# A minibinder interface on a PIN family toxin

A tryptophan offers its broad indole ring from one helix of this site, with small hydrophobic side chains and a rim of charged residues around it. The target is the PIN family toxin component of a Burkholderiales toxin-antitoxin system, possibly a single domain of it. All structures and binding effects here are computed, and none is measured.

Target sequence: MRLVLDTNVVISALVWGGVPYQLLQAAAAGTVDLYTSPVLLDELRGVLARPHLAQRLMGQQRSVEQAVEFYAKLCRSVEPLHTPRTVPNDPDDDHVVATAIEAQAHLIVSGDKHLLQLKDSISIPVLKAQDALLRIGGGDQDRDLSP

Starting binder, 65 residues: SEFEEIKEIFEMAIELVERGEMSDEDVEDLFESGEDFLKENPSPEAEELANDLMFEFIAAIVKAQ

The predicted pose of the binder on its target:
């Protein structure tokens, strides 16, 4: 199963843990294939370098670059040919969608309501991290994209 | 209840970070509060709540910066 994670999901996994981190553990175990792109990694790096988040990583004895490298090593990188305006008012979400299309991802993982409402614009389902983890573990937990 | 208390703590923290009124120490204290809540409440319901609250808080940090 091929997944693309929204940048805020990745940040949550790296600075907090919990359910988002369990998705990274599934990738490390080979249960899922994570996909990213150079632009998404640059966005992740830029956001993690901000004061609160960088300080949280330093408290974990990790640099921003070490955290980004950890995530990048769990992923396969694709480079979308185009990044059209698919998500209104959020060009960062356009990069997530473009990466998912290029990777032929089965699932986008996000808690962002704008991404969760894209079912009419793309064929790739968007789930919250909790629902994505259940789908990976159960296979029969895929109900509706809009719970 | 502890569920209502952690919700209120995170909701206040989101408002403070949106106003630029949280220090790095305050942010670390919030992460610790979420961790302590999960240690005291090892249930699927508590895990879902904590993850939802933390996602919203992190989104607020990202938006405020």
């Amino acid at each position: 199963m091929r997944l693309v994670l929204d940048t805020n999901v990745v940040i949550s996994a790296l600075v907090w843990g919990g359910v988002p981190y369990q998705l990274l553990q599934a990738a490390a175990a080979g249960t899922v294939d994570l996909y990213t792109s150079p632009v998404l990694l640059d966005e992740l790096r830029g956001v993690l370098a901000r004061p609160h988040l960088a300080q949280r990583l330093m408290g974990q004895q990790r640099s921003v670059e070490q955290a980004v490298e950890f995530y990048a090593k769990l992923c396969r990188s694709v480079e979308p040919l185009h990044t059209p305006r698919t998500v209104p008012n959020d060009p960062d979400d356009d990069h997530v969608v473009a990466t998912a299309i290029e990777a032929q991802a089965h699932l986008i993982v996000s808690g962002d309501k704008h991404l969760l409402q894209l079912k009419d614009s793309i064929s790739i389902p968007v789930l919250k991290a909790q629902d994505a983890l259940l789908r990976i573990g159960g296979g029969d937990q895929d109900r509706d994209l809009s719970p | 209840s502890e569920f209502e208390e952690i919700k209120e703590i995170f909701e206040m923290a989101i408002e403070l970070v949106e106003r630029g009124e949280m220090s790095d120490e305050d942010v670390e204290d919030l992460f610790e509060s979420g961790e302590d809540f999960l240690k005291e409440n090892p249930s699927p319901e508590a895990e879902e709540l904590a993850n939802d609250l933390m996602f919203e808080f992190i989104a607020a940090i990202v938006k405020a910066q």

The binder meets the target mainly through its helices 2 and 3. Each design is built on, and compared with, the best one so far, called the parent. Substitutions are always in the binder.

## The hydrophobic center

The first design combines F31L and L38M in helix 2 with I58T in helix 3. F31 rests against target V15, W16 and R56, L38 against W16, and I58 against I11 and S12. The mutant should bind far less avidly than the parent. The model cannot place it reliably. Losing an aromatic ring and adding a hydroxyl may weaken the nonpolar center, though no one substitution can be blamed.

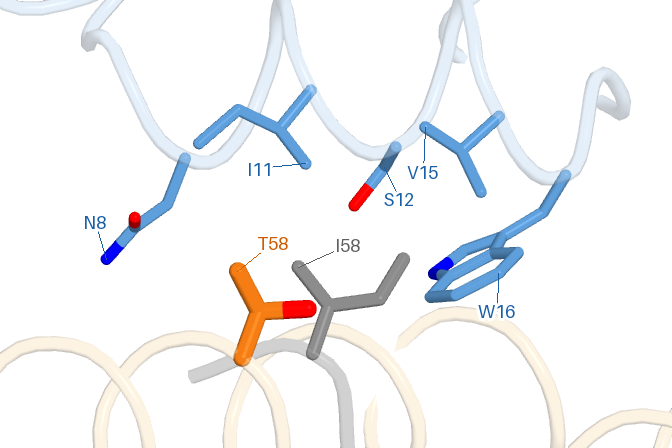
I58T beside target I11, S12, V15 and W16, with the old side chain gray, the new one orange and target residues blue. These views use one predicted model apiece and draw its polar contacts as dashes; the description keeps to bonds found in a majority of the models.

## The end of helix 3

V62K changes a helix 3 valine that touches target V47 and hydrogen bonds through the backbone to R50. The prediction is essentially no change from the parent, which stays in place. The lysine keeps both contacts and adds salt bridges to target E43 and D92. The cost of desolvating and ordering a long, charged side chain may cancel that gain.

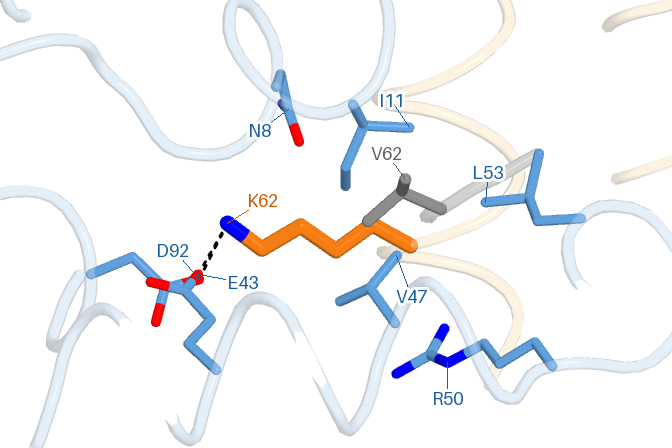
V62K with target E43, V47, R50 and D92.

V62H replaces the same valine, next to target V47 and R50, with an imidazole ring. If the binder takes on V62H, its engagement with the target will likely be enhanced, and this design becomes the parent. The histidine hydrogen bonds to target N8 and E43 while lying against E43 and V47. A compact ring that offers both polar atoms and a flat face plausibly suits this mixed patch.

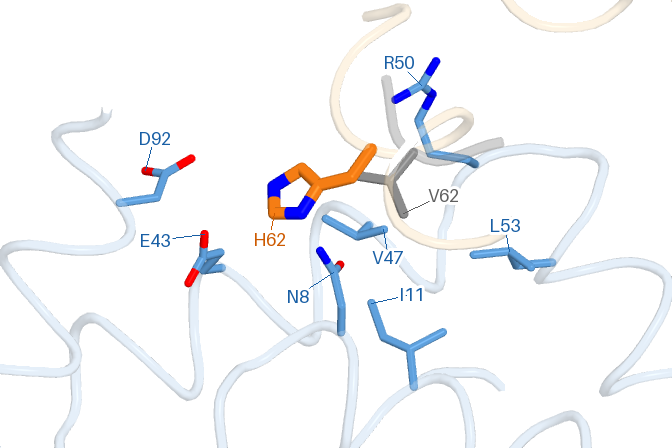
V62H with target N8, E43, V47 and D92.

## The edges of the interface

The next design combines D24P and E32Q in helix 2 with N51D in helix 3. D24 hydrogen bonds to target H52 and touches Q55, E32 has no lasting contact, and N51 lies against target V19 and P20. With these applied, predicted binding goes up, and all three are carried forward. P24 sits against target P51, H52 and Q55, while Q32 still makes no consistent contact. D51 hydrogen bonds to target W16 and the backbone of V19. Proline may steady the start of its helix, and a carboxylate is a good acceptor for NH groups, but their shares of the gain are unknown.

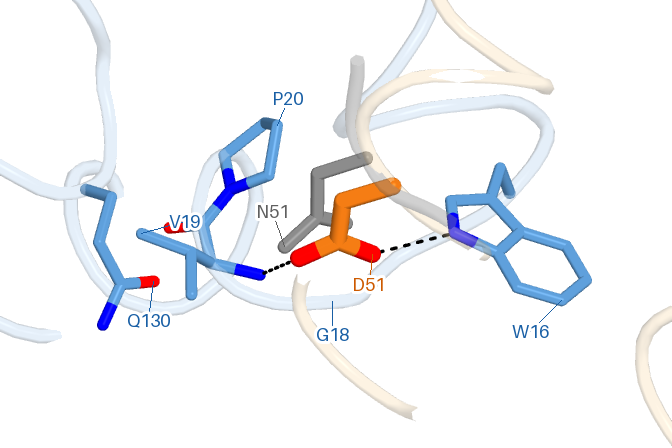
N51D with target W16, G18, V19 and P20.

## Helix 3 and the loop before helix 2

M22G, in the loop, comes with I58R and I61F in helix 3. M22 has a backbone hydrogen bond to target H52, and I58 nestles among target N8, I11, S12 and V15. I61 touches target L53 and bonds through the backbone to R50. For binding, the combination is predicted to be severely detrimental. No dependable complex emerges. A likely problem is arginine's charge in a snug, largely nonpolar spot, although the bulkier F61 or a looser loop could contribute.

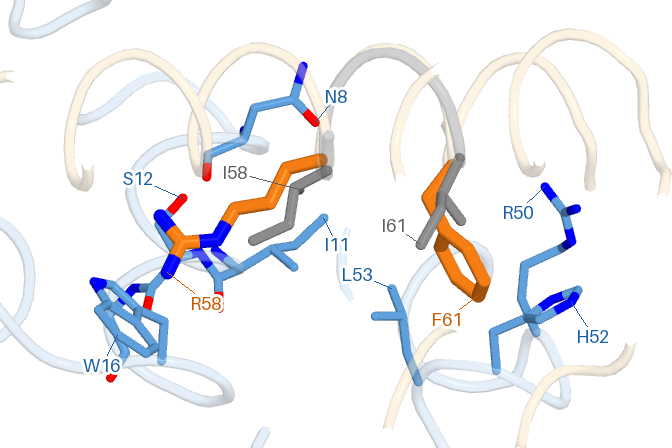
I58R and I61F overlaid on the parent's pose, near target I11, S12, H52 and L53.

E28D in helix 2 joins D51N and F55D in helix 3. E28 forms a salt bridge with target R56, D51 bonds to W16 and V19, and F55 covers N8, V9 and G111. This mutant should bind much less avidly than the parent. D28 keeps the salt bridge, but N51 trades its former hydrogen bonds for one to target Q130, and D55 only grazes G111. The losses at 51 and 55 therefore seem the likelier causes.

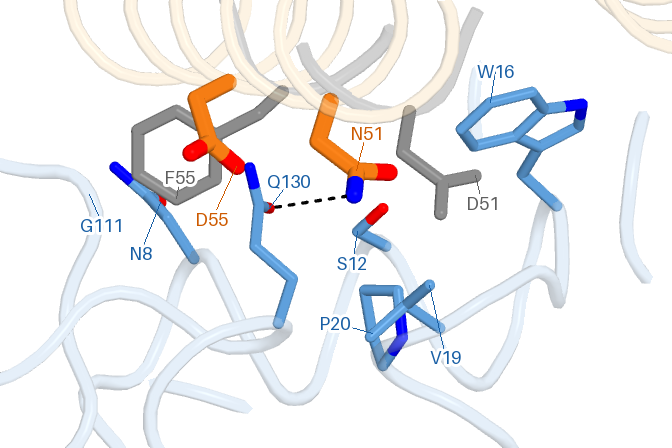
D51N and F55D with target N8, W16, V19, G111 and Q130.

## Around target R56 and W16

E28V, on its own, replaces the helix 2 glutamate that pairs with target R56. The computed result is a large regression from the parent. The binder no longer has a well-defined position on the target. With only one change, this is direct evidence that position 28 matters, probably through its salt bridge, although valine is also a poor helix former.

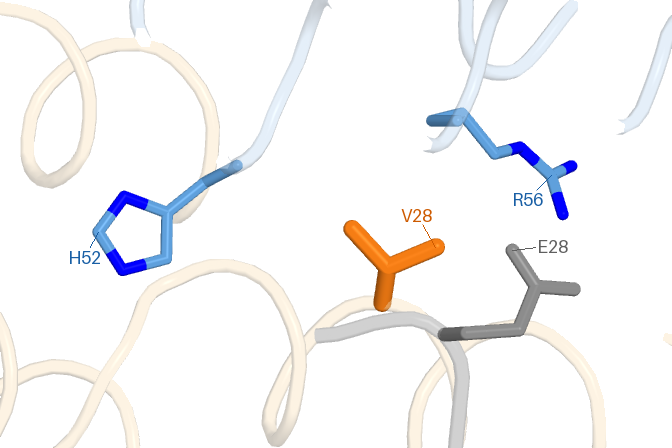
E28V overlaid on the parent's pose, near target H52 and R56.

E28K and F31M in helix 2 come with A59K in helix 3. E28 pairs with target R56, F31 lies against V15, W16 and R56, and A59 brushes N8. If the binder takes these on, its engagement will likely be badly impaired. K28 finds no stable partner, M31 keeps W16 and R56 but loses V15, and K59 gains a salt bridge to target D112. That new pair apparently cannot offset a positive charge near R56 and the loss of the ring.

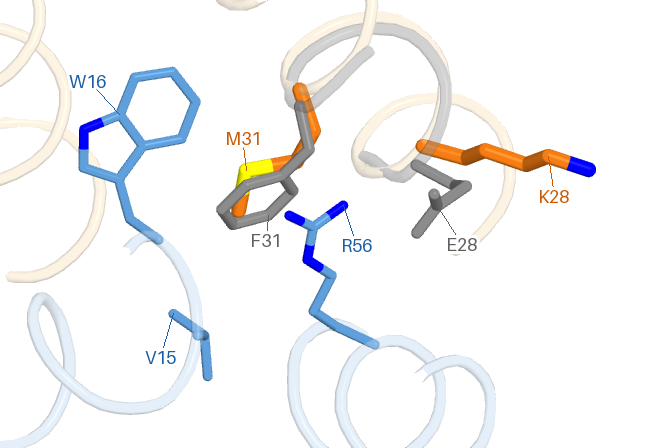
F31M and E28K with target V15, W16 and R56.

Another design combines E35I in helix 2 with F55M and I61K in helix 3. E35 touches target W16 and forms a salt bridge with R56, F55 covers N8, V9 and G111, and I61 meets R50 and L53. With these applied, predicted binding falls sharply. The model settles on no reliable arrangement. Removing an acid from R56 and bringing a lysine near R50 and L53 are both plausible causes, and the effect of M55 cannot be separated from them.

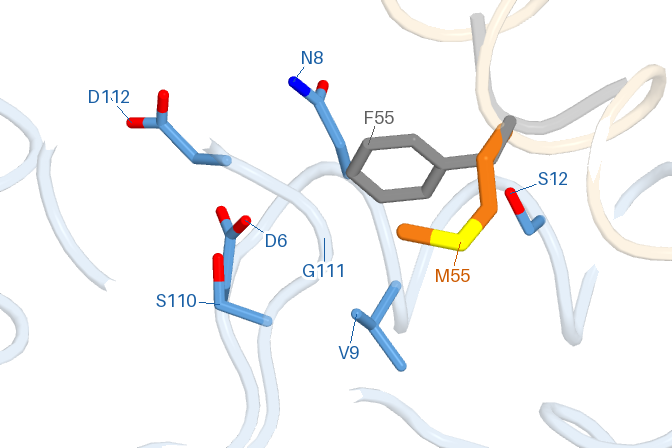
F55M overlaid on the parent's pose, near target N8, V9 and G111.

F31Y and E35Q, mild-looking changes in helix 2, come with A59F in helix 3. F31 and E35 both contact target W16 and R56, F31 also reaches V15, and A59 lies just within reach of N8. The set is expected to be strongly detrimental to binding. Y31 retains only R56, Q35 stays against W16 without the salt bridge, and F59 merely skims N8 and D112. The pattern suggests that this patch is sensitive to both an added hydroxyl and a missing charge.

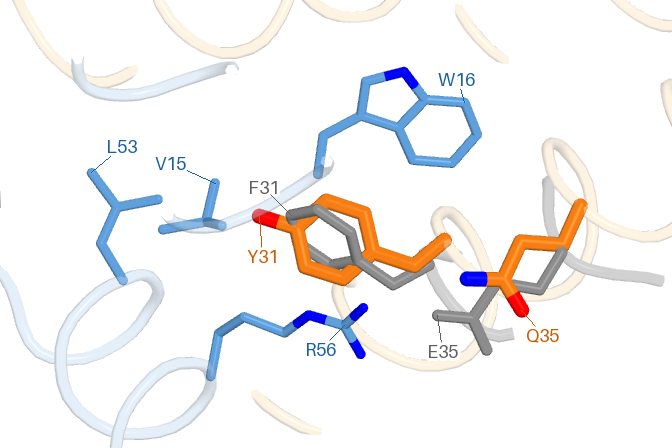
F31Y and E35Q with target V15, W16, L53 and R56.

## The face of helix 3

H62Q replaces the histidine that, in this parent, hydrogen bonds to target N8 and lies against N8, E43 and V47. The H62Q mutant should bind far less avidly than the parent. Glutamine still hydrogen bonds to N8 and E43 and touches V47, so the contacts hardly explain so large a drop. Histidine's rigid shape may matter more than hydrogen bonding alone.

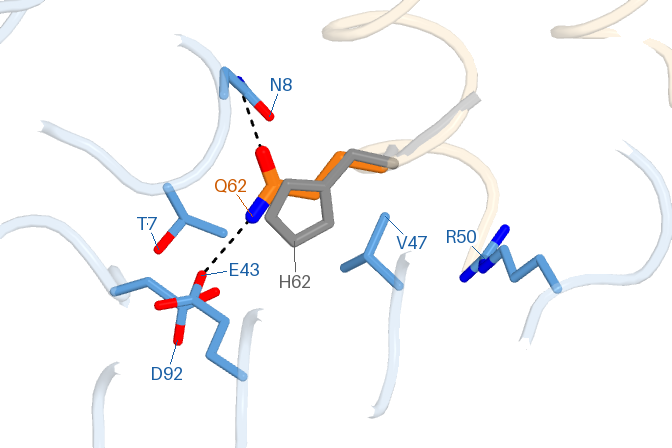
H62Q with target N8, E43, V47 and D92.

E48P and I58A in helix 3 are combined with A64N in the tail. E48 and A64 make only glancing contact with target Q130 and R50 respectively, whereas I58 fills the space among N8, I11, S12 and V15. The prediction is a steep regression from the parent. No trustworthy binding mode is found. Alanine probably leaves a cavity, and proline may distort the helix.

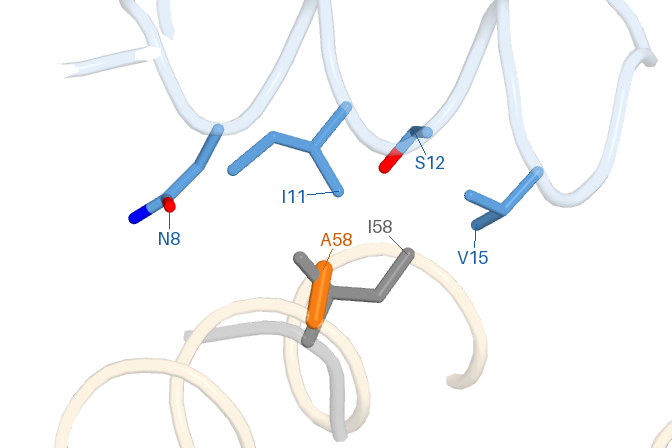
I58A overlaid on the parent's pose, near target N8, I11, S12 and V15.

## Helix 2 and its neighbors

P24A and E28K in helix 2 accompany F55A in helix 3. P24 meets target P51, H52 and Q55, E28 pairs with R56, and F55 covers N8, V9 and G111. If the binder takes these on, engagement will likely be greatly impaired. Its placement becomes uncertain. The charge reversal fits the earlier results at position 28, and both alanines also give up nonpolar surface.

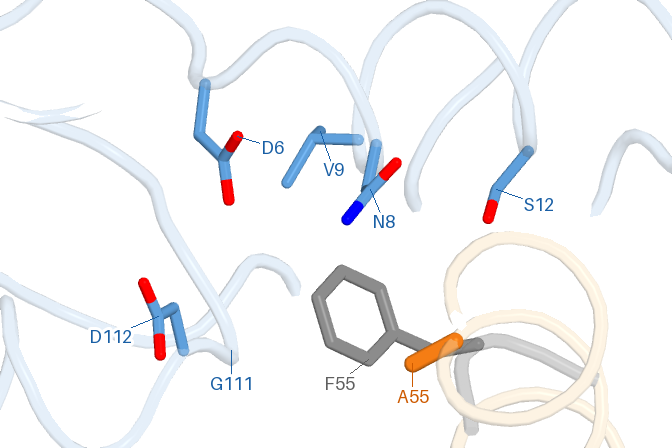
F55A overlaid on the parent's pose, near target N8, V9 and G111.

S23L in the loop comes with G34N and E35A in helix 2. S23 grazes target H52 and G34 grazes W16, while E35 touches W16 and pairs with R56. With these applied, computed binding drops a long way. The model offers no convincing complex. Losing the E35 salt bridge may be responsible, or asparagine may crowd W16 where glycine left room.

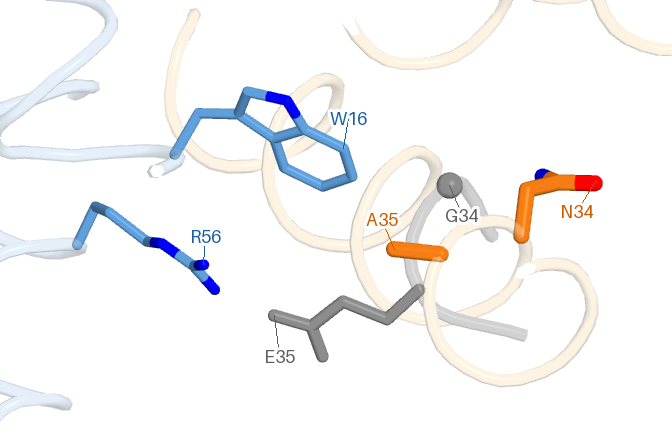
E35A and G34N overlaid on the parent's pose, near target W16 and R56.

## Helix 3 around target N8

F55L, F57L and A59S all lie in helix 3. F55 covers target N8, V9 and G111, F57 has no regular target contact, and A59 brushes N8. For binding, the set is predicted to be beneficial, and it becomes the parent. L55 keeps N8 and V9 but gives up G111, while L57 and S59 contact about as little as their predecessors. Binder I61 now also touches target H52. Smaller hydrophobic side chains may let the helix seat better, but no single substitution can take the credit.

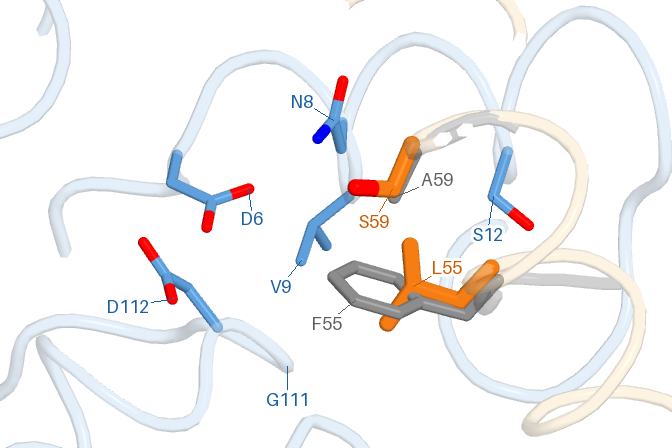
F55L and A59S with target N8, V9, G111 and D112.

M54P, S59T and H62R also fall in helix 3. M54 rests on target W16, and S59 just reaches N8. In this parent, H62 hydrogen bonds to target N8, E43 and D92 and touches V47. The mutant should bind much less avidly than the parent. It cannot be positioned with any certainty. A mid-helix proline probably disrupts the backbone beside W16, and arginine may be too long for the histidine's place.

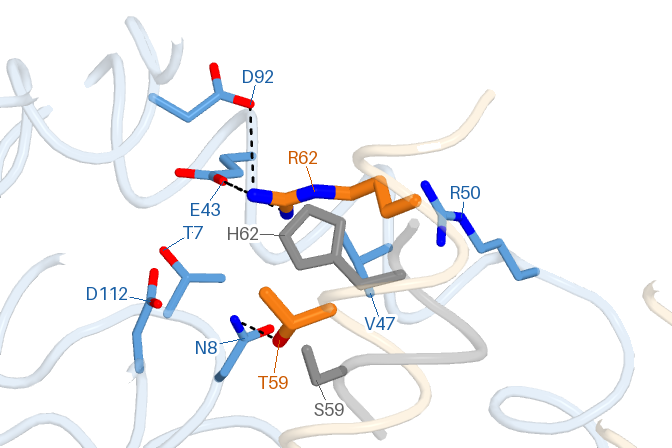
H62R and S59T overlaid on the parent's pose, near target N8, E43, D92 and D112.

## The whole interface

The best design carries D24P, E32Q, N51D, F55L, F57L, A59S and V62H. It is predicted to bind far better than the starting binder, with a confidently modelled interface.

Final sequence: SEFEEIKEIFEMAIELVERGEMSPEDVEDLFQSGEDFLKENPSPEAEELADDLMLELISAIHKAQ

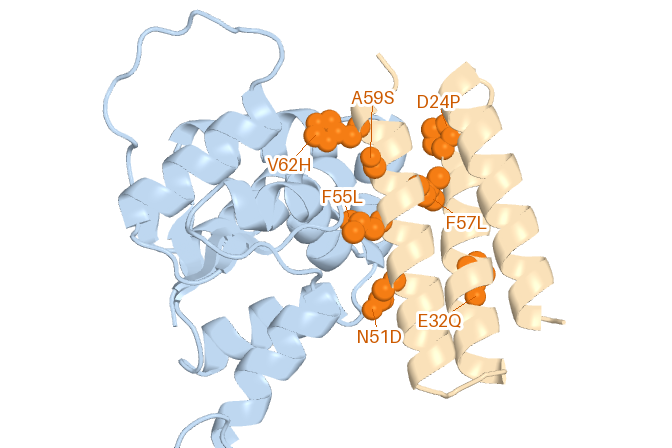
The final complex, with the target pale blue, the binder pale orange and side chains that differ from the start as orange spheres.

## What the target wants from a binder

The predictions favor a hydrophobic center, with binder F31, L38 and M54 around target W16, L55 over N8 and V9, I58 against I11 and S12, and I61 beside H52 and L53. At the margins they favor acids at binder positions 28 and 35 for target R56, and a histidine at 62 among target N8, E43, V47 and D92. The best design also has P24 against target P51 and H52, D51 accepting hydrogen bonds from W16 and the V19 backbone, and D52 paired with K128.

Only positions 28 and 62 are tested alone, so the other preferences rest on combined changes or modelled contacts. The predictions argue against removing the acids near R56, placing small or charged residues at 55 or 58, and putting proline within helix 3. An added salt bridge does not by itself guarantee better predicted binding.